Changing a nanobody's interface with an EthD family reductase

The target, an EthD family reductase from Alkalihalobacterium: MAKLLVVYDQPTNKEGFDAHYFGTHIPLAEKLPNVKSVQANRVLGVQNSDLNPYLVVQIEFDNMEELNQNMGSPQGKELTADGKNLMEFISKPPTIMIVD

The starting nanobody: QVQLVESGGGLVQAGDSLRLSCAASGRTFGRYMDGWFRQALGKEREFVAVIFSSSGRTYYTDSVKGRFTISRDNAKNTVYLQMNSLKPEDTAVYYCARIVLDRGGLTVIRRSDYYWGQGTQVTVSS

The two are predicted to dock like this:
């Protein structure tokens, strides 16, 4: 099991972010050839942190090999490239982690 | 739950206008946006436009800005896409969608949070 865990901080334009993210970005993630699941959760509260997160996204793969193959695929490169389009609505890139 | 039915597609000439309708039945609690996606033959489905349920704010993909207008008639539970100055590259199956953003603090964005219509064909000849 391998997951990309992506954390977006509060957008400068929440509705613009939601429109692009859920209209364009998430559909690109769903096109990954062997992705097991894509989930996005709104952050409802934070304790013991300086972070101001808005959305936590998990992209699940069967294993690390599948994660690398999907992210290196044409679909994976398109997904990564779309990240620049999100910068219109956020002040910094998301935090990205790989977890099991 | 919610069901979406598109209408208004057809064959038109470049430069023409066309208005698509999406009638929604059933209820959606919480925040959502209604919108349009399109899929040309041999291509991936792409975002076209959305309108937010509470604010009425609209967002468009760059290729349709200034030509397409999304609007909503809440009394009829219907979303419209006015397409002006149509080009051959606008040829596609147009799908109405509802994307549920918030069900009172529940998880947002699984495939079950996107509701799709069956699609309506728009063909723009030169």
């Amino acid at each position: 099991m391998a997951k990309l865990l992506v954390v977006y901080d509060q957008p400068t334009n929440k509705e613009g972010f939601d429109a692009h993210y859920f209209g364009t970005h998430i559909p690109l993630a769903e096109k990954l050839p062997n992705v097991k699941s894509v989930q996005a959760n709104r952050v409802l509260g934070v304790q013991n942190s300086d972070l101001n997160p808005y959305l936590v996204v998990q992209i699940e793969f069967d294993n690390m090999e599948e994660l690398n193959q999907n992210m290196g695929s044409p679909q994976g490169k398109e997904l990564t490239a779309d990240g620049k389009n999100l910068m219109e609505f956020i002040s910094k890139p998301p935090t990205i982690m790989i977890v099991d | 739950q919610v069901q979406l039915v598109e209408s208004g597609g057809g064959l038109v000439q470049a430069g023409d206008s066309l208005r698509l309708s999406c009638a929604a039945s059933g209820r959606t609690f919480g925040r959502y946006m209604d919108g349009w996606f399109r899929q040309a033959l041999g291509k991936e489905r792409e975002f076209v436009a959305v309108i937010f349920s509470s604010s009425g704010r609209t967002y468009y993909t760059d290729s349709v800005k200034g030509r397409f207008t999304i609007s909503r008639d809440n009394a009829k539970n219907t979303v419209y896409l006015q397409m002006n100055s149509l080009k051959p590259e606008d040829t596609a199956v147009y799908y109405c969608a509802r994307i549920v953003l918030d069900r009172g603090g529940l998880t947002v964005i699984r495939r079950s949070d996107y509701y799709w219509g069956q699609g309506t064909q728009v063909t723009v000849s030169s």

The site combines a helical stretch of the target, from Lys14 to Lys31, with a neighboring strand carrying Ala40 and Arg42. The binder's CDR2 sits around target Glu15 and Ala19, its framework covers target Gly23, and CDR3 reaches target Phe22 and the strand. Residues are numbered sequentially along each chain, not by an antibody scheme. All structures and binding effects here are computed, not measured. Each mutant is made from the current lead, initially the starting nanobody, and compared with it.

(1) Against the target, p.Ile109Val is predicted to have essentially no effect. This CDR3 residue keeps its backbone hydrogen bond with target Ala40 and its contact with Phe22, although the shorter valine no longer nestles against Ala40. The extra carbon appears to matter little in this pose, and the change is not kept.

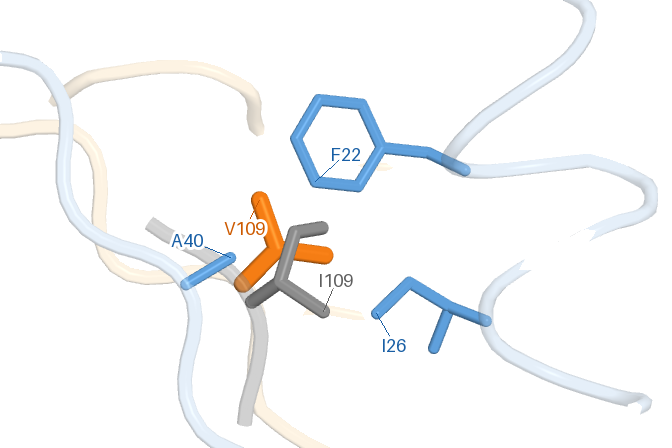
Close-up of p.Ile109Val near target Phe22, Ile26 and Ala40, with the old side chain gray, the new one orange and target residues blue. These views use one predicted model apiece and draw its polar contacts as dashes; the discussion ignores those that don't recur across predictions.

(2) When p.Ser55Lys/p.Gly105Val/p.Thr107Tyr is introduced into the current lead, predicted binding is greatly weakened. Ser55 in CDR2 normally hydrogen-bonds to target Glu15, while Gly105 and Thr107 in CDR3 only graze the target, near Leu44 and Ala40 respectively. All three replacements add bulk, but the mutant has no reliable pose and no single change can be blamed.

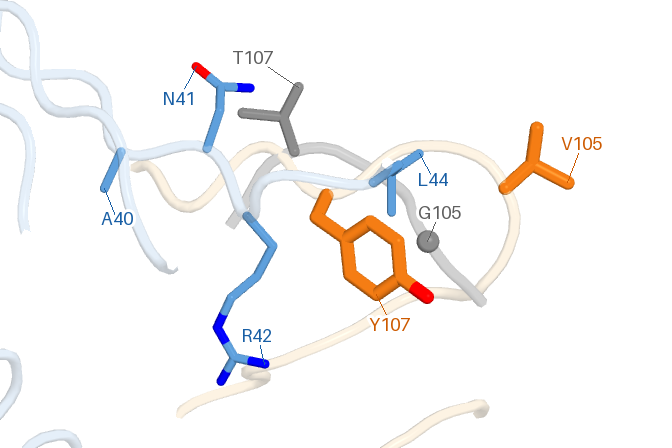
Close-up of p.Thr107Tyr and p.Gly105Val with target Ala40, Asn41, Arg42 and Leu44.

(3) With p.Arg31Pro/p.Phe52His/p.Leu101Ile on the binder, predicted binding is down. The changes remove a CDR1 positive charge near target Arg42, put a more polar ring where CDR2 rests on target Glu15, Asp18 and Ala19, and reshape a CDR3 contact with target Phe22. Any relief of repulsion may be outweighed by poorer packing, though the mutant's placement is too uncertain to tell.

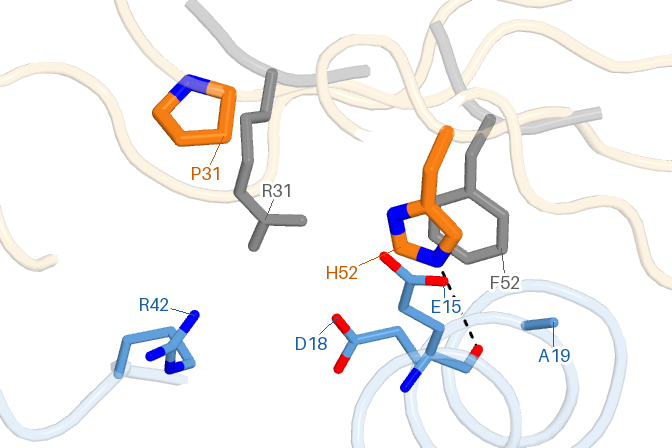
Close-up of p.Phe52His and p.Arg31Pro with target Glu15, Asp18, Ala19 and Arg42.

(4) The combination p.Ser55Arg/p.Leu101Asp/p.Arg110Thr is predicted to be strongly unfavorable. In the current lead, Ser55 bonds to target Glu15, Leu101 lies against target Phe22, and Arg110 in CDR3 just brushes target Gln39. The new charges look complementary to target Glu15 and Arg42, yet no dependable complex emerges. Matching charges on paper does not ensure that they can meet.

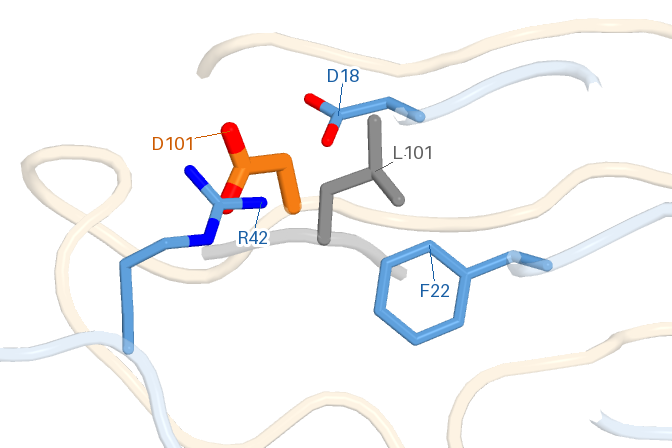
Close-up of p.Leu101Asp with target Asp18, Phe22 and Arg42.

(5) When p.Phe52Leu/p.Arg110Val/p.Tyr114Asp is introduced, predicted binding falls sharply. Two aromatic rings go at once: Phe52, which covers target Ala19 and its neighbors, and Tyr114 in CDR3, which touches target Phe22 and Ile26 and hydrogen-bonds to the Phe22 backbone. Their loss is a plausible cause, but it cannot be separated from the change at 110, and the pose is unresolved.

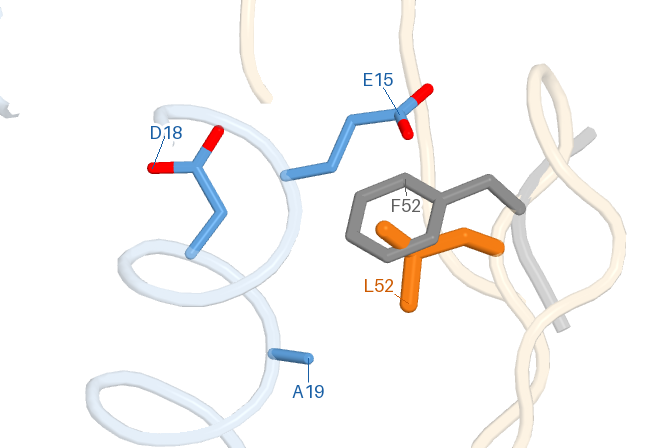
Close-up of p.Phe52Leu with target Glu15, Asp18 and Ala19.

(6) With p.Leu101Glu alone on the binder, predicted binding is far below that of the current lead. Leucine provides a nonpolar contact with target Phe22, and its backbone hydrogen-bonds to target Arg42. The mutant cannot be placed with confidence. With CDR3 arranged as it is here, glutamate may give up that packing without finding a well-positioned charged partner.

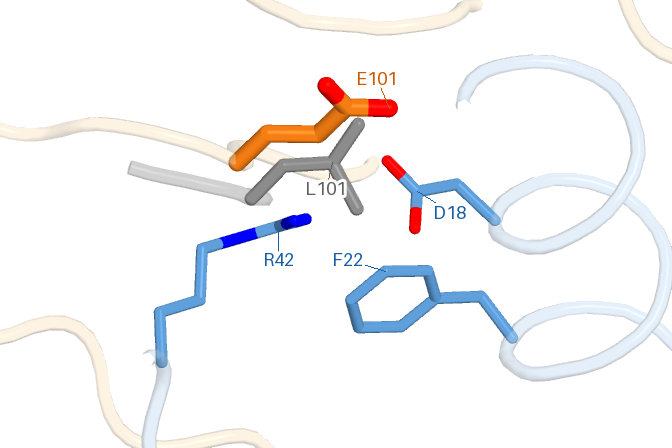
Close-up of p.Leu101Glu with target Asp18, Phe22 and Arg42.

(7) The change p.Arg31Phe is predicted to be unfavorable. Binder Arg31 lies close to target Arg42, so removing its charge might seem helpful, but the mutant yields no trustworthy pose. The contacts do not explain this result.

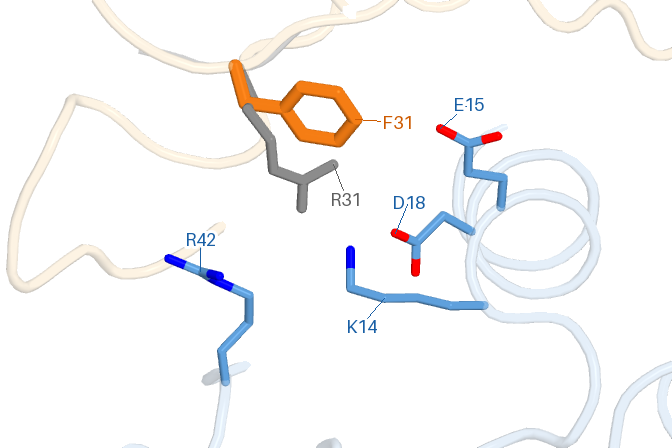
Close-up of p.Arg31Phe with target Lys14, Glu15, Asp18 and Arg42.

(8) When p.Ser55Arg is introduced by itself, predicted binding is weakened. Arginine could in principle turn the hydrogen bond to target Glu15 into a salt bridge, but no clear pose supports that. Together with mutants 2 and 4, this suggests that a long, positive side chain fits poorly where serine makes a short polar contact.

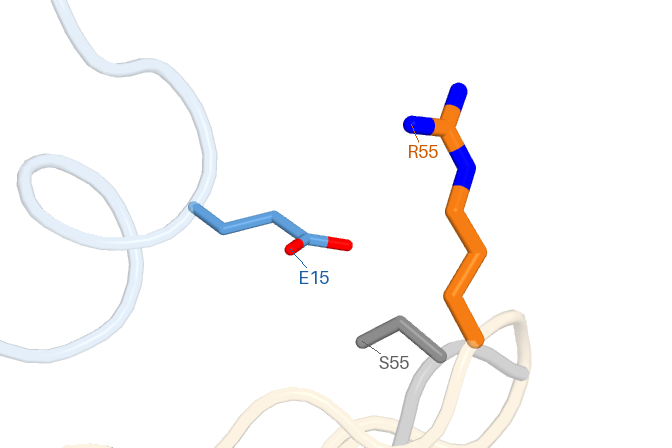
Close-up of p.Ser55Arg with target Glu15.

(9) With p.Arg57His/p.Thr107Tyr/p.Val108Pro on the binder, predicted binding is up, and this mutant becomes the current lead. In CDR2, His57 replaces a salt bridge to target Glu15 with a hydrogen bond. In CDR3, Thr107 and Val108 hardly reached the target, whereas Pro108 now meets target Phe22 and Tyr107 settles among target Phe22, Ala40, Arg42, Tyr54 and Leu55, hydrogen-bonding to Asp18 and Tyr54.

The loop also shifts along the strand. The backbone pairing with target Ala40 passes from Ile109 to Tyr107, Gly105 pairs with target Arg42, and Ile109 leaves target Phe22 for Val38 and Gln39. Binder Arg111 loses some packing with target Glu30. The gain belongs to the changes as a set, and Tyr107 did not rescue mutant 2.

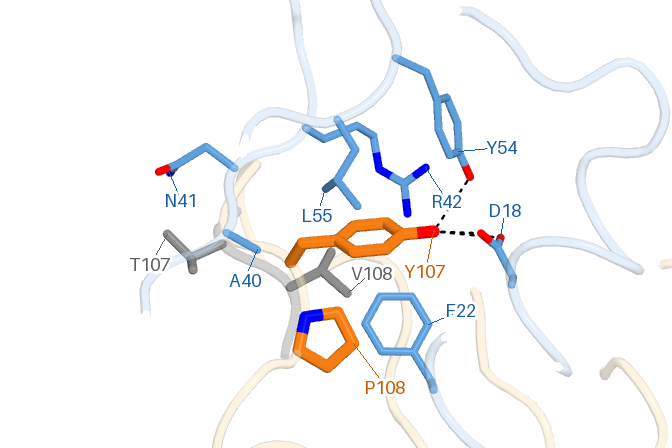
Close-up of p.Thr107Tyr and p.Val108Pro, with the old binder laid onto the new pose, near target Asp18, Phe22, Ala40, Arg42, Tyr54 and Leu55.

(10) In this background, p.Ile109Val is predicted to be favorable, and it is carried forward. Valine touches target Val38, Gln39 and Ala40 just as isoleucine does. Elsewhere, framework Glu44 gains a salt bridge with target Lys31, and binder Arg111 gains contact with target Pro27 and a backbone hydrogen bond to Glu30, while Tyr107 loses its packing against target Tyr54. The smaller side chain may let this end of the interface settle. The same change was neutral in mutant 1, where it had different neighbors.

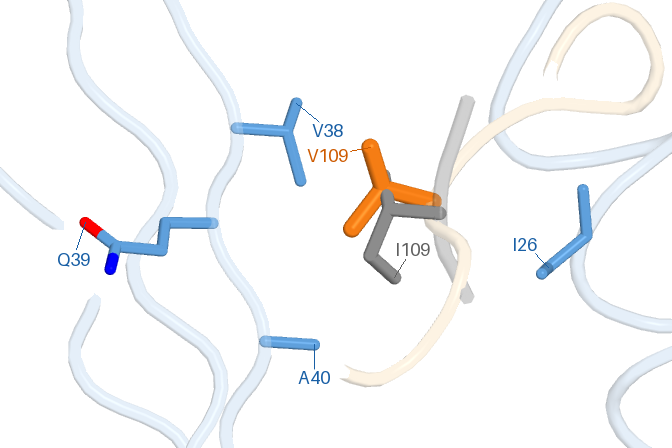
Close-up of p.Ile109Val with target Ile26, Val38, Gln39 and Ala40.

(11) When p.Ile99Arg/p.Tyr107Thr/p.Pro108Ile is introduced into the current lead, predicted binding is severely weakened. All three original CDR3 residues touch target Phe22. The mutant brings a charge to that nonpolar cluster and removes both the tyrosine ring and the proline. No credible pose remains, probably because the cluster is disrupted, although each change's share is unknown.

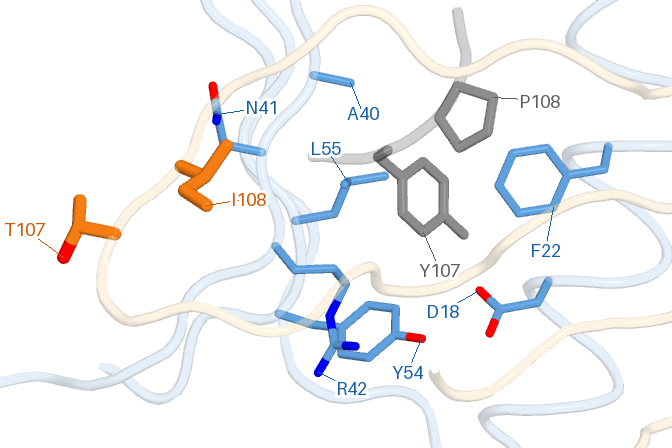
Close-up of p.Tyr107Thr and p.Pro108Ile, with the mutant laid onto the earlier pose, near target Phe22, Ala40, Arg42, Tyr54 and Leu55.

(12) With p.Leu101Glu on the binder, predicted binding is up, giving a new current lead. Glutamate trades leucine's contact with target Phe22 for salt bridges to target Lys14 and Arg42. These apparently outweigh the nearby negative charge of target Asp18 and the loss of two other interactions, binder Met33 with target Ala19 and binder Gly105 with target Arg42. Compare mutant 6: now that Tyr107 and Pro108 also cover Phe22, the leucine may be dispensable.

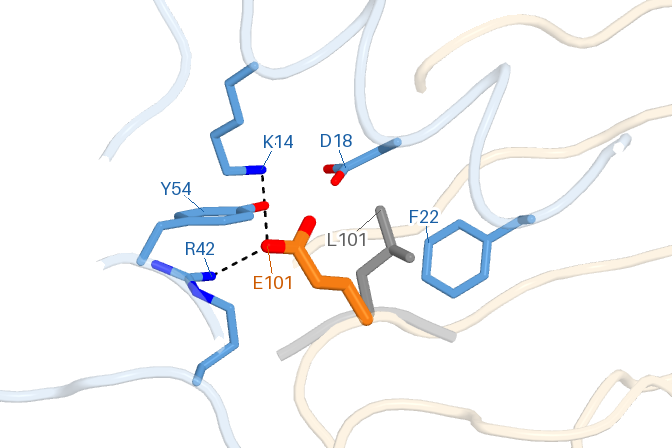
Close-up of p.Leu101Glu with target Lys14, Asp18, Phe22, Arg42 and Tyr54.

(13) The change p.Pro108Leu is predicted to be highly unfavorable. Leucine abandons target Phe22 and only skims Gln39 and Ala40. Binder residues 109 to 111 lose contacts with target Gln39, Glu30 and Pro27, and binder Glu44 comes near the like-charged target Glu78. Although Tyr114 gains contact with target Ile26, the spread of losses suggests that proline positions its neighbors.

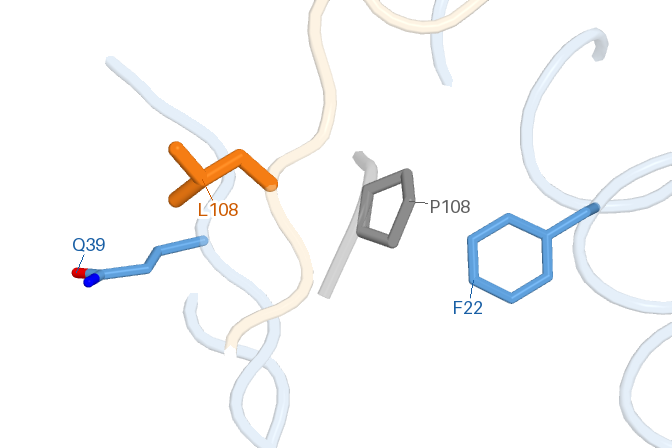
Close-up of p.Pro108Leu with target Phe22 and Gln39.

(14) When p.Pro108Ser is introduced, predicted binding drops steeply. Serine offers neither proline's nonpolar surface for target Phe22 nor its restraint on the backbone, and the mutant finds no convincing pose. Excess bulk therefore seems unlikely to be the whole problem at this position.

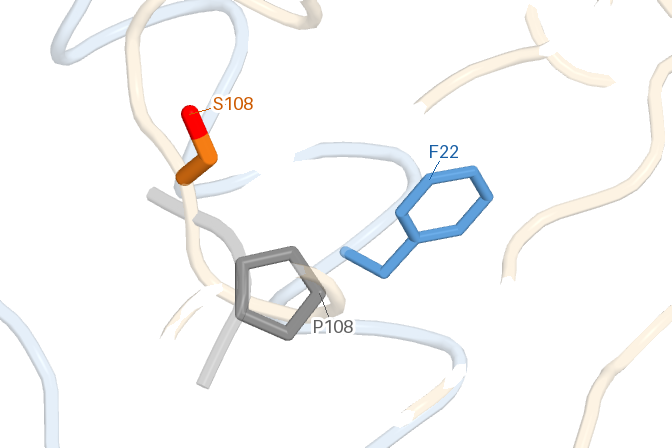
Close-up of p.Pro108Ser with target Phe22.

(15) With p.Tyr114Phe on the binder, predicted binding is down. The ring still touches target Phe22 and now reaches Ile26, but without the hydroxyl it cannot hydrogen-bond to the Phe22 backbone. New contacts from binder Gly105 and Leu106 to target Asn41 and Gln39 do not compensate, so that hydrogen bond appears worth keeping.

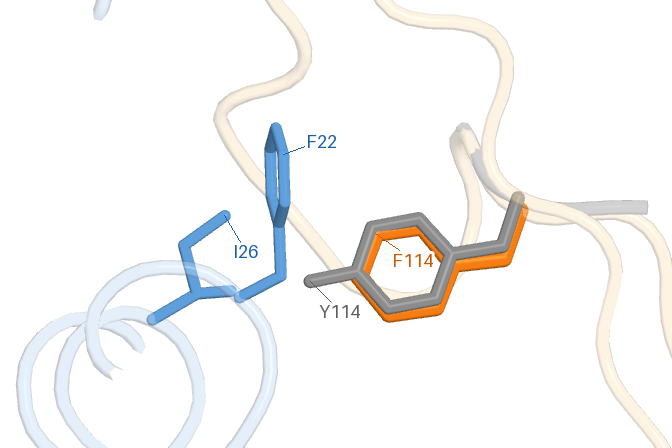
Close-up of p.Tyr114Phe with target Phe22 and Ile26.

(16) The combination p.Phe52Tyr/p.Tyr59Leu/p.Arg111Tyr is predicted to be very unfavorable. Tyr59 in CDR2 normally hydrogen-bonds to target Asn13 and the Gly16 backbone while lying along the helix, whereas leucine scarcely reaches target Ala19. Tyr52 makes no lasting contact, and Tyr111 stays against target Pro27 and Glu30 but cannot form the salt bridge. The pose shifts, with binder Ser55 and His57 losing their bonds to target Glu15 and Phe37 leaving target Gly23. The CDR2 grip seems to fail as a unit, with no one change isolated as the cause.

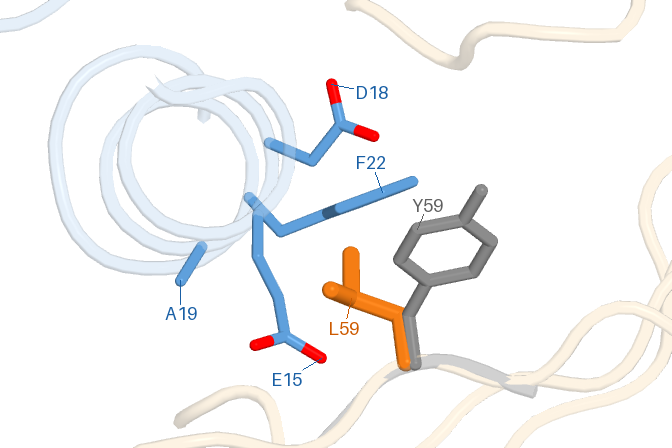
Close-up of p.Tyr59Leu, with the old binder laid onto the new pose, near target Glu15, Asp18, Ala19 and Phe22.

(17) When p.Pro108Gly is introduced, predicted binding is much weaker. Glycine has no side chain to offer target Phe22 and gives the backbone the most freedom of any residue. The lack of a well-defined complex is consistent with a loop that relies on proline for its shape.

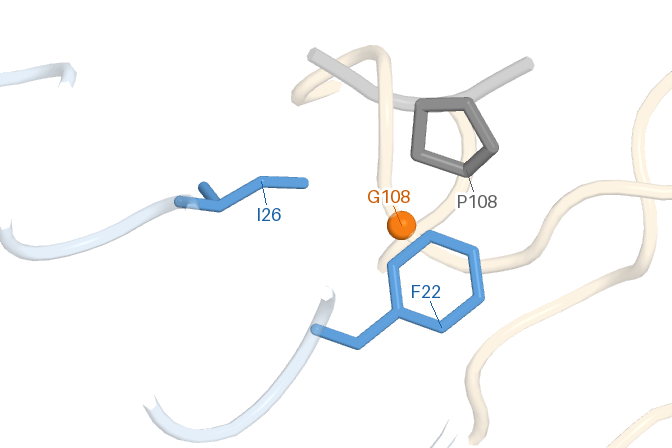
Close-up of p.Pro108Gly, with the mutant laid onto the earlier pose, near target Phe22 and Ile26.

(18) With p.Pro108Val on the binder, restoring the starting residue, predicted binding is far down. Valine holds no consistent contact with the target. Binder Val109 moves from target Val38 back to Phe22, Tyr107 loses packing with target Ala40, and Arg110 leaves target Glu30, while Tyr114 picks up target Ile26. Even a nonpolar residue of similar size fails to substitute, which points to proline's ring as the support for this arrangement of CDR3.

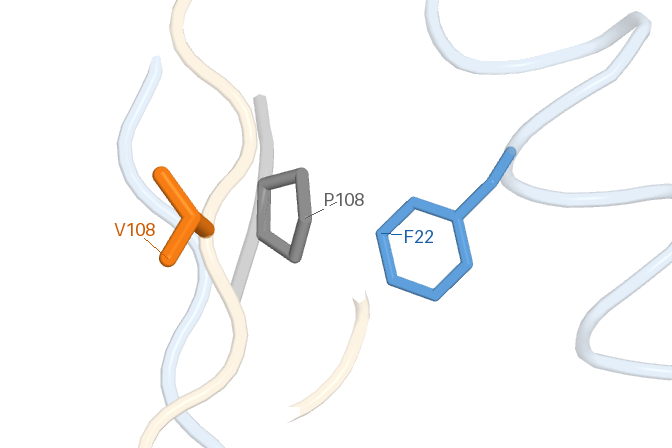
Close-up of p.Pro108Val with target Phe22.

(19) The combination p.Ser55Ala/p.His57Tyr/p.Glu101Arg is predicted to be strongly unfavorable. Ala55 and Tyr57 give up the hydrogen bonds to target Glu15. In a shifted pose, Tyr57 bonds to target Asn13, while binder Tyr59 loses its bonds to Asn13 and Gly16. Arg101 forms a salt bridge with target Asp18 but loses those to Lys14 and Arg42, and now faces Arg42 with a like charge. Both the disturbed CDR2 and the charge reversal may contribute.

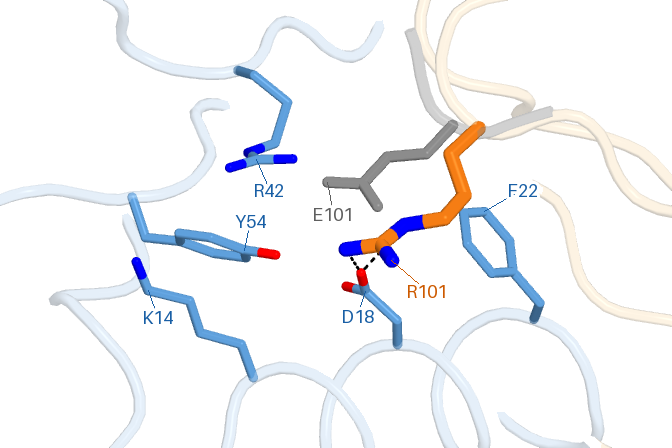
Close-up of p.Glu101Arg with target Lys14, Asp18, Phe22, Arg42 and Tyr54.

The best design overall is mutant 12, which carries p.Arg57His/p.Leu101Glu/p.Thr107Tyr/p.Val108Pro/p.Ile109Val. It has a confidently modelled interface and is predicted to bind far better than the starting nanobody.

Its sequence: QVQLVESGGGLVQAGDSLRLSCAASGRTFGRYMDGWFRQALGKEREFVAVIFSSSGHTYYTDSVKGRFTISRDNAKNTVYLQMNSLKPEDTAVYYCARIVEDRGGLYPVRRSDYYWGQGTQVTVSS

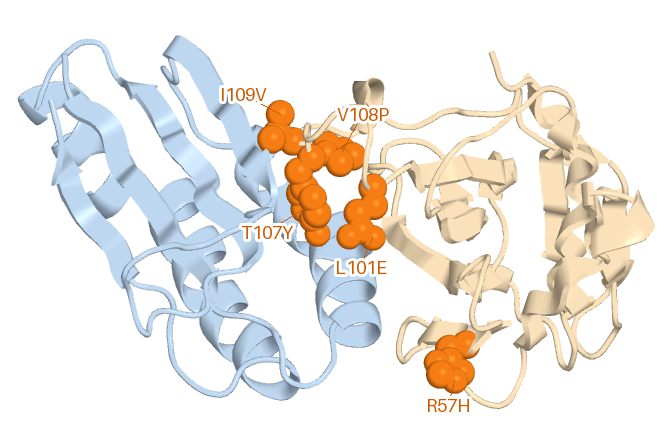
The whole final complex, with the target pale blue, the binder pale orange and the side chains that differ from the start as orange spheres.

The predictions favor a binder that surrounds target Phe22 with nonpolar side chains and secures the polar groups on either side. In CDR3, that means Ile99 and Tyr107 against the ring, a rigid proline at 108, a compact valine at 109 along the strand, and Tyr114 with its hydroxyl intact. Once the loop is arranged this way, glutamate at 101 suits target Lys14 and Arg42. At the far end of the helix, binder Arg111 and Glu44 complement target Glu30 and Lys31. In CDR2, the favored design keeps aromatic Phe52 and Tyr59 on the helix, with Ser55 and His57 hydrogen-bonding to target Glu15, although these aromatics and His57 were only tested in combinations.

The predictions argue against replacing Pro108, placing a long positive side chain at 55, or swapping Arg31 for phenylalanine merely to remove a like charge. They also disfavor an acid at 101 in the original loop, a reminder that the value of a side chain depends on how its neighbors hold it.